The target is a BD-FAE-like domain-containing protein from Pseudomonadota.

Target sequence: MYRHLTSQDAIDREYNPRLLAADMGAVVAGWAERSAETRRTCGHRLRRSFGPTLAEYLHVFPADAPNAPIHVFIHGGYWRAFSADDFSFVAEAGLNRGVTTVVINHDLCPRVRIAEITRQARAALAWVWRNAPDFGGDRRRIVVSGHSAGGHLAGRLLATDWERIYGLPADVIKGALPISGLFDLEPLRWSWLQPVLQLTGDDVAGESPIRRLPSRPVRVIAAVGGLESAEFHRQTSDYADALTAMGSTAEMLDIEGRNHFTVLDDLADPAGPLWLAVERLLNG

Starting binder: MDEFDKIIQAYSFFMQDAHSALFEALENIDDDDLREELEDEAEEIISEIRIPMLRFFKENGFDF

Co-folded model of the target and the binder:
Amino acid sequence: MYRHLTSQDAIDREYNPRLLAADMGAVVAGWAERSAETRRTCGHRLRRSFGPTLAEYLHVFPADAPNAPIHVFIHGGYWRAFSADDFSFVAEAGLNRGVTTVVINHDLCPRVRIAEITRQARAALAWVWRNAPDFGGDRRRIVVSGHSAGGHLAGRLLATDWERIYGLPADVIKGALPISGLFDLEPLRWSWLQPVLQLTGDDVAGESPIRRLPSRPVRVIAAVGGLESAEFHRQTSDYADALTAMGSTAEMLDIEGRNHFTVLDDLADPAGPLWLAVERLLNG
Amino acid sequence: MDEFDKIIQAYSFFMQDAHSALFEALENIDDDDLREELEDEAEEIISEIRIPMLRFFKENGFDF
Repeated sequence: MYRHLTSQDAIDREYNPRLLAADMGAVVAGWAERSAETRRTCGHRLRRSFGPTLAEYLHVFPADAPNAPIHVFIHGGYWRAFSADDFSFVAEAGLNRGVTTVVINHDLCPRVRIAEITRQARAALAWVWRNAPDFGGDRRRIVVSGHSAGGHLAGRLLATDWERIYGLPADVIKGALPISGLFDLEPLRWSWLQPVLQLTGDDVAGESPIRRLPSRPVRVIAAVGGLESAEFHRQTSDYADALTAMGSTAEMLDIEGRNHFTVLDDLADPAGPLWLAVERLLNG
Repeated sequence: MDEFDKIIQAYSFFMQDAHSALFEALENIDDDDLREELEDEAEEIISEIRIPMLRFFKENGFDF
């Protein structure tokens, strides 16, 4: 199957974070409620289309400061669940700290494949760079974070040839914070998710960030909740190690006492260790 | 796929489809200021539907 995991049950125990998070339902409901409040109270928020499909939209939560740095957030849900609307609460820290937050949306499996989702995330980042002056953002200071499947997408964005494909600066992303990310997709081919994801060997080779490392030095803080499975910890440490071996600046950040879902509270909190990591990436 | 996976999939597609239907209809409005105002209202409607849907699933044992 994959490494020492010799059955689907063994893979699913490691890769289905619901099995280690008794509070998942309450946390997810809280995200939606906090996000509705964030949208209701942010009078300058914007919704913008960045591509040809109706799911290709993003929300901008402008900081109350001119020429603010930009934090782009990519949501999780194993490429098949949620929308940007569930994650507006992530903007709470940036609104307090003078950082503009952009929450991107994308289409979902099985309606599209992961490679198309990667294309949409790339298009969203290109839109942000091209339009940042229009919403008061500093396009020279863009960092990307992503949760779970969004952490995978953050890794895919780091390895993009921005100059050749999009006409953007090669260093358009100043740093990335993948949170509870997936960097080798092979185990998911053997998981309960395979009917929805329909991963092939070519998809694993092409869409696994650890198999398609950036061709330029990058800055990464790769985070994982302390209560997450051994495989989520290993995925995080292996990606940070692979980046460092290739000449990038990468570190692992273990978030004590957090599971796969509660870890996002530390990104939304301006005093939280994940938000402080965003600020470190912005200032470095 | 177990019942949890069916529910999370149904929720996600329902919310995306409802969002798409409203914004597709609004794309046809030529007045930019009116269109943006209606788009803001549409997002508020979608937000208001989301919360009772999640509560309904949680109360019926479909935590995700």

All structures and outcomes here are computed rather than measured, so real binding may differ.

## Round 1: Position 63

We begin with D63G, in the binder's tail loop, where Asp63 rests against target Gly25. The replacement is predicted to stabilize the complex, and we keep it. Gly63 has no lasting contact, but binder Phe64 now leans on target Gly25 in place of a backbone hydrogen bond, and binder Arg55 gains a salt bridge to target Glu33. Glycine's flexibility may let the tail settle differently.

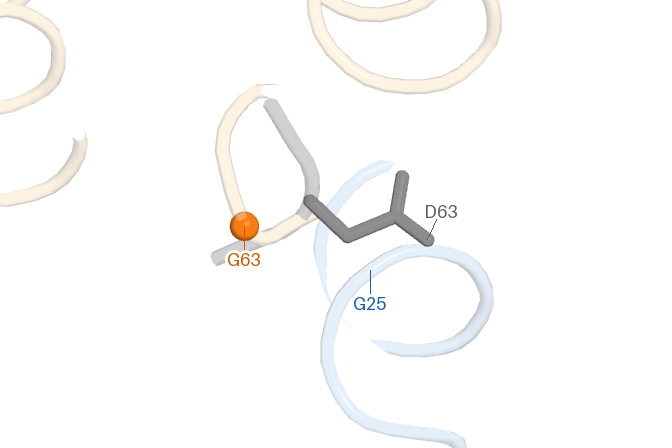
D63G, with the old residue in gray, the new one in orange and target Gly25 in blue. Each close-up shows one of several predicted models, with close polar atoms joined by dashes; the discussion ignores those that don't recur across predictions.

## Round 2: Position 8

Next comes I8V, in the binder's first helix, where Ile8 sits against target Ala81 and Phe82. Predicted affinity falls, so isoleucine stays. Valine only grazes target Arg80 and Ala81; one carbon shorter, it probably fills the space less well.

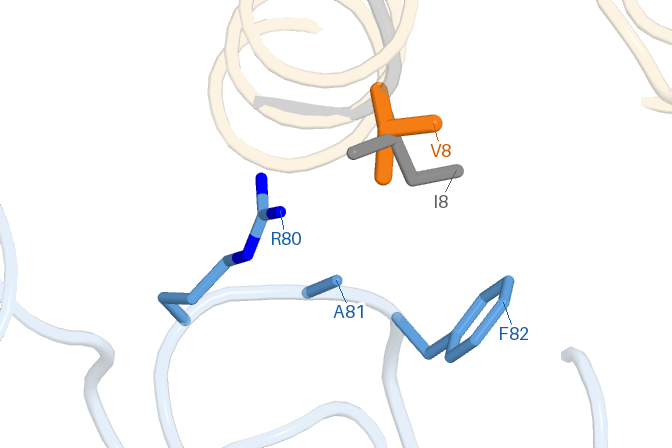
I8V beside target Arg80, Ala81 and Phe82.

## Round 3: Positions 13 and 43

Now consider F13D with E43H. Binder Phe13 lies against target Leu108, Pro110 and Arg111. Glu43, in the binder's second helix, forms a salt bridge with target Arg47 and a hydrogen bond with His59, close to the like-charged Asp85.

The pair underperforms badly in silico and is dropped. The binder can no longer be placed reliably, so we cannot read new contacts. Losing a nonpolar contact, a salt bridge or both could be responsible.

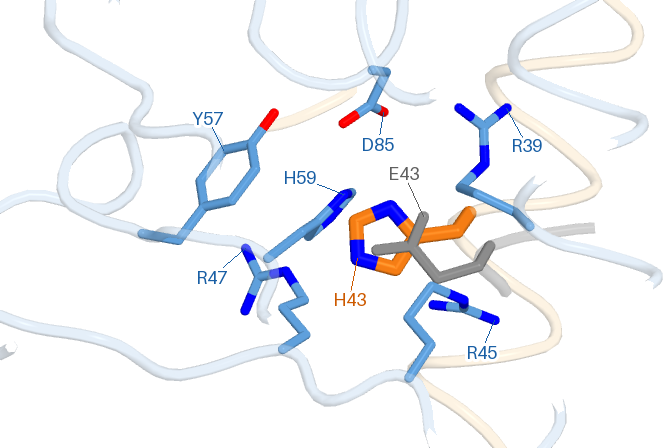
E43H among target Arg39, Arg45, Arg47, His59 and Asp85.

## Round 4: Positions 13 and 19

F13K changes the same phenylalanine, while H19K changes a first-helix histidine touching target Arg47 and Tyr57. Predicted affinity falls steeply, and neither is kept. Again the binder's placement is uncertain. Both lysines would bring positive charge toward target arginines, so repulsion is plausible, though we cannot separate their effects.

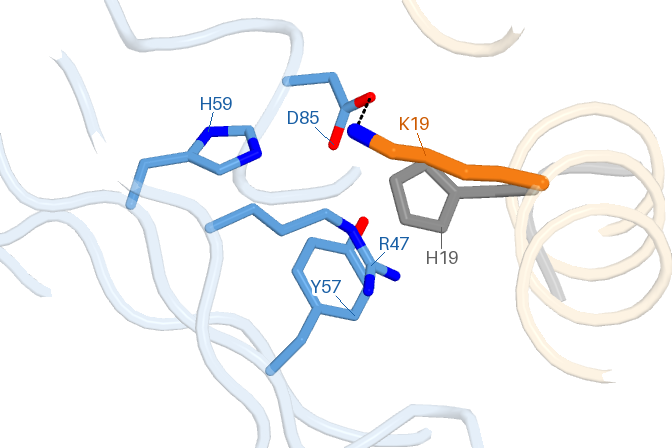
H19K with target Arg47, Tyr57, His59 and Asp85.

## Round 5: Positions 5 and 47

This round pairs D5E with S47D. In the binder's first helix, Asp5 makes salt bridges to target Arg18 and Arg80 and a hydrogen bond to Trp192. In its second, Ser47 hydrogen-bonds to target Arg39.

Together they are predicted to stabilize the complex greatly, and both join the best design so far. Glu5 keeps those partners and also lies against the tryptophan, while Asp47 forms a salt bridge with target Arg39 and touches Ala36. Longer reach, the new charge pair or both may explain the gain.

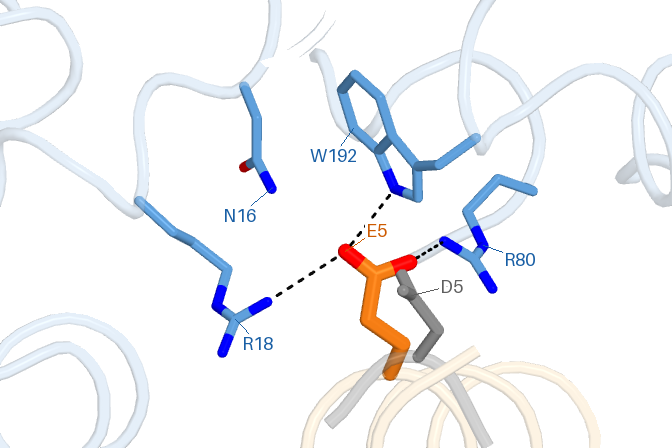
D5E with target Asn16, Arg18, Arg80 and Trp192.

## Round 6: Positions 9 and 36

Take Q9R with E36Y. Gln9, in the binder's first helix, hydrogen-bonds to target Arg80; Glu36, in its second, has no regular partner. This design underperforms in silico and is set aside. Tyr36 reaches target His44 and Leu46, but Arg9 only brushes target Arg80, Pro110 and Val196. Trading a hydrogen bond for neighboring positive charges may be the cost, though the tyrosine could contribute.

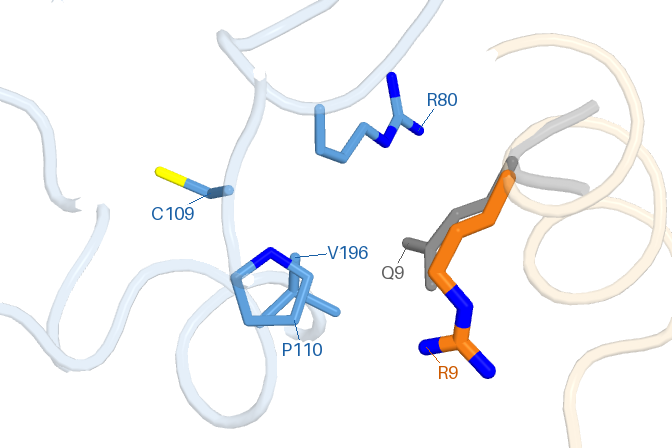
Q9R near target Arg80, Cys109, Pro110 and Val196.

## Round 7: Positions 9 and 54

Q9K changes that glutamine again, now alongside L54F, where the binder's second helix meets target Val28 and Ala29. The combination is predicted to destabilize the complex severely, so we discard it. Lys9 finds no consistent partner, while Phe54 keeps the leucine's contacts and adds target Ala32. Positive charge near target Arg80 is again a suspect, but so is the bulkier ring.

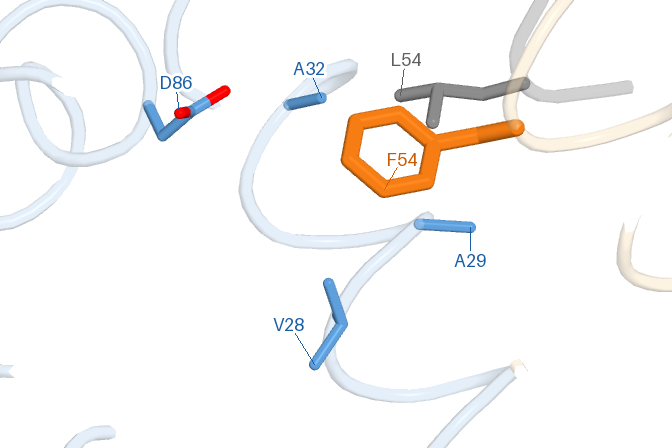
L54F with target Val28, Ala29, Ala32 and Asp86.

## Round 8: Positions 4 and 20

F4N and S20D both lie in the first helix. Binder Phe4 touches target Arg18 and Met24, and binder Ser20 touches target Leu54 and hydrogen-bonds to its backbone.

Predicted affinity rises, and both are carried forward. Asn4 hardly reaches target Arg18, and Asp20 stays against target Leu54 without the hydrogen bond, so local contacts do not explain the gain. It may arise elsewhere: although some contacts disappear, binder Gln16 gains hydrogen bonds to target Asp107 and Arg111, and binder Glu36 pairs with target Arg48.

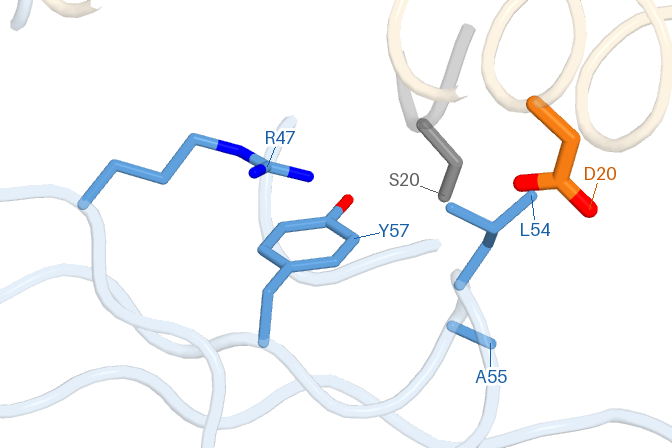
S20D beside target Arg47, Leu54, Ala55 and Tyr57.

## Round 9: Position 55

R55K exchanges the second-helix arginine that forms a salt bridge with target Glu33. Predicted affinity is essentially unchanged, and arginine stays. Lys55 loses the bridge, while binder Asp2 regains one with target Arg18. Either the lost bridge matters little or the changes offset each other.

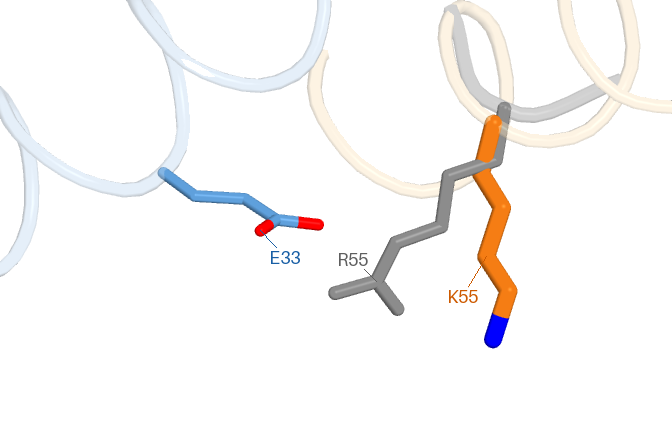
R55K and target Glu33.

## Round 10: Position 4

With N4D we return to binder Asn4, which lightly touches target Arg18. The replacement underperforms the best design so far by a wide margin in silico and is dropped. Yet Asp4 forms a salt bridge with that arginine. Binder Phe64 loses touch with target Ala81, but the contacts offer no clear explanation. A new salt bridge does not guarantee a better prediction.

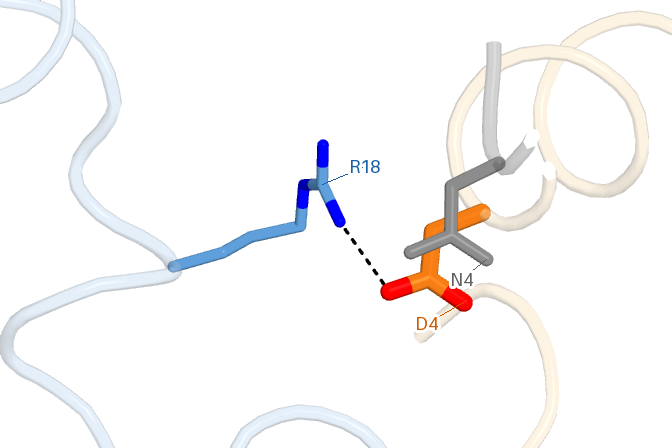
N4D and target Arg18.

## Round 11: Positions 12 and 24

Next are S12W and E24D, both in the first helix. Binder Ser12 skims target Arg80, Ala81, Phe82 and Leu108, and binder Glu24 touches target Leu54.

Predicted affinity falls sharply, and we keep neither. Trp12 presses against target Ala81 and Phe82, and Asp24 retains the leucine contact. On the other helix, binder Arg50 and Leu54 lose contact with target Ala32 and Val28, respectively. The large ring may shift the binder, although the shorter acid could share the blame.

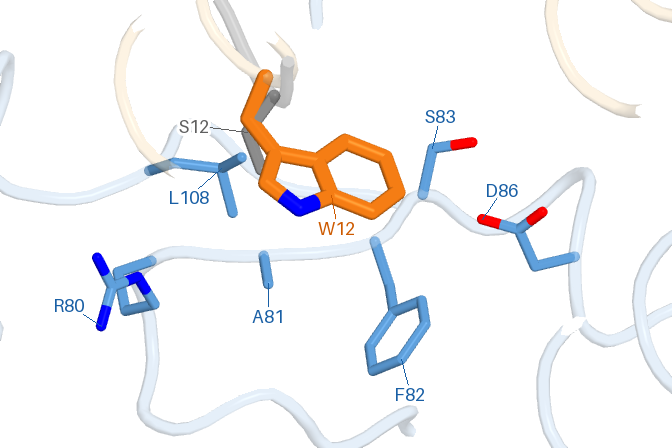
S12W among target Arg80, Ala81, Phe82 and Leu108.

## Round 12: Positions 9 and 55

Here Q9L accompanies R55K. By now binder Gln9 rests on target Pro110, and binder Arg55 still pairs with target Glu33. The design performs about equally in silico and is not adopted. Leu9 touches target Arg80 and Val196, and this time Lys55 holds the salt bridge. Both sites seem to tolerate these side chains.

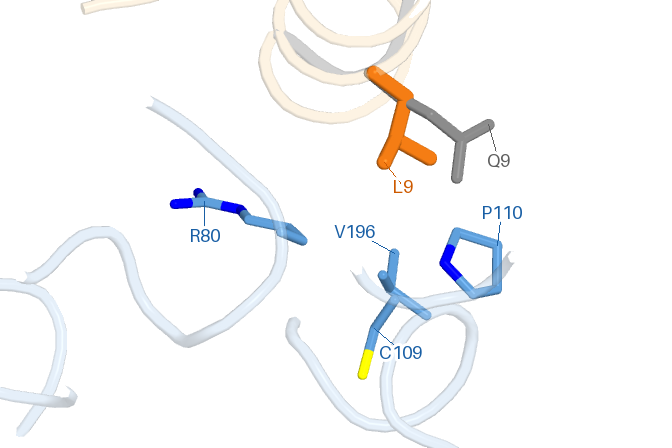
Q9L near target Arg80, Cys109, Pro110 and Val196.

## Round 13: Positions 29 and 55

I29V alters a binder loop residue with no lasting target contact, and R55K again alters the partner of target Glu33. The complex's predicted stability holds level, so the best design so far stands. Val29 remains unengaged and Lys55 keeps the bridge, as we might expect of conservative replacements.

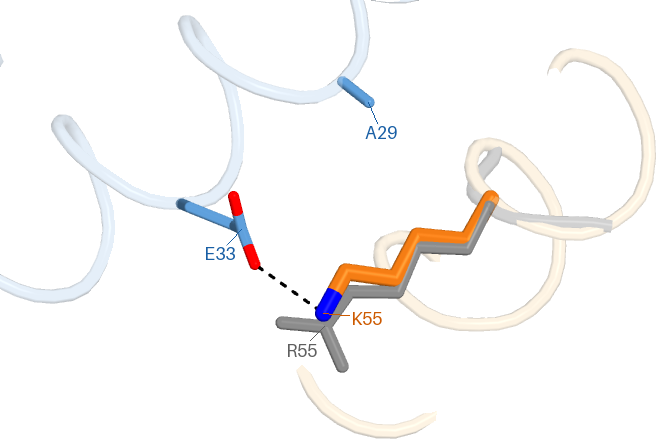
R55K with target Ala29 and Glu33.

## Round 14: Position 9

Now Q9L comes alone, replacing the glutamine against target Pro110. Predicted affinity hardly moves, and glutamine remains. Leu9 touches the same proline; binder Phe13 adds target Leu108 and Cys109, while binder Glu36 and Glu43 lose polar contacts. Glutamine's amide appears dispensable here.

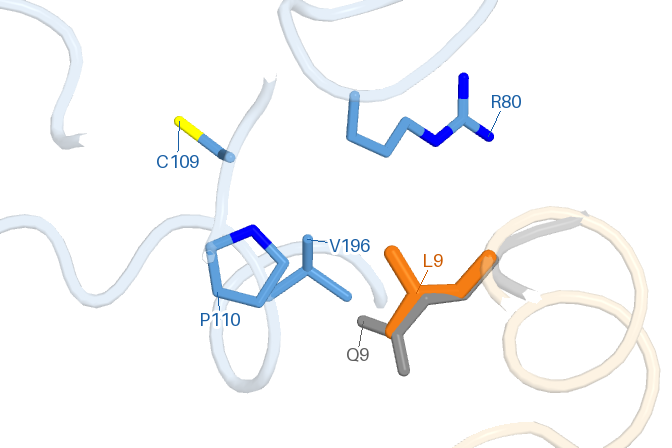
Q9L with target Arg80, Cys109, Pro110 and Val196.

## Round 15: Position 64

F64I changes the binder's last residue, whose ring nestles among target Met24, Val28, Ala81 and Phe82. The replacement is predicted to destabilize the complex strongly and is rejected. Ile64 makes only glancing contact with target Met24 and Gly25. Isoleucine is also nonpolar, so the ring's size and flat shape probably matter.

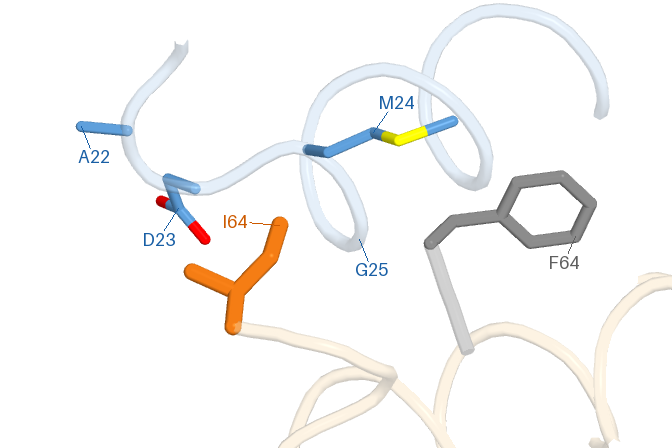
F64I, with the old binder overlaid on the new pose, near target Ala22, Asp23, Met24 and Gly25.

## Round 16: Positions 13 and 16

F13M and Q16L sit a helical turn apart. Binder Phe13 touches target Pro110 and Arg111, and binder Gln16 hydrogen-bonds to target Asp107 and Arg111.

In silico the pair roughly matches the best design so far and is not kept. Met13 retains the proline contact, Leu16 lies against target Leu108 and Arg111, and binder Asp17 loses its salt bridge to that arginine. Nonpolar contact may compensate for the lost polar bonds.

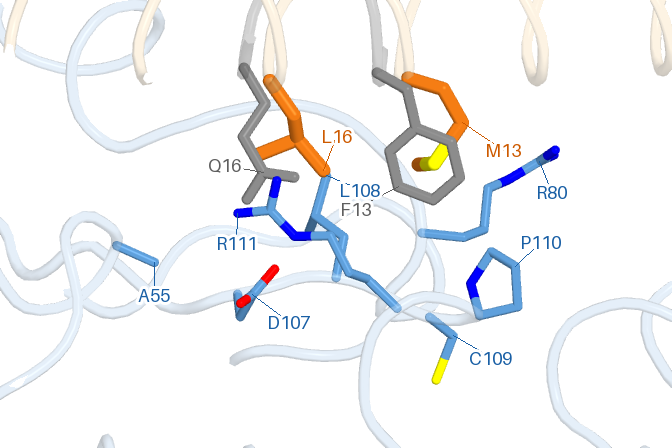
Q16L and F13M with target Asp107, Leu108, Pro110 and Arg111.

## Round 17: Position 16

Q16M replaces the same glutamine, with its hydrogen bonds to target Asp107 and Arg111. Predicted affinity stays about the same, and glutamine is retained. Met16 lies along target Leu108 and Arg111, again suggesting that nonpolar contact can stand in for those bonds.

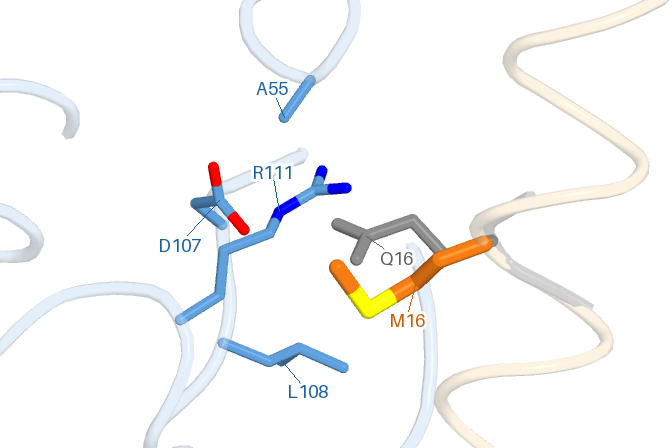
Q16M with target Ala55, Asp107, Leu108 and Arg111.

## What the predictions favor

The best design overall carries F4N, D5E, S20D, S47D and D63G. It far outperforms the starting binder in silico, and its interface is predicted with confidence.

Final binder: MDENEKIIQAYSFFMQDAHDALFEALENIDDDDLREELEDEAEEIIDEIRIPMLRFFKENGFGF

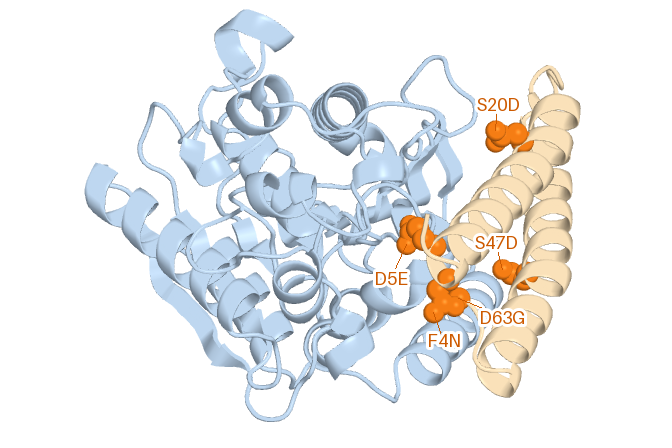
The whole final complex, with the target pale blue, the binder pale orange and side chains that differ from the start as orange spheres.

The predictions favor well-placed acids facing this target's arginines. Binder Glu5 meets target Arg80 and Trp192, and binder Asp47 meets target Arg39; these two arrive together in the largest gain. Binder Glu43 engages target Arg39, Arg45 and Arg47, with further salt bridges from binder Asp17, Glu36 and Asp40.

They also favor nonpolar side chains that fit: on the binder, isoleucine over valine at 8, phenylalanine over isoleucine at 64, and phenylalanine or perhaps methionine at 13, against target Pro110. Glycine suits binder position 63. There is more freedom at 9 (glutamine or leucine), 16 (glutamine, methionine or leucine) and 55 (arginine or lysine).

Aspartate at binder position 4 is disfavored despite its salt bridge. With less certainty, because these replacements come only in pairs, the predictions also argue against positive charge at 9 or 19, either charge at 13, histidine at 43, and bulky rings at 12 or 54.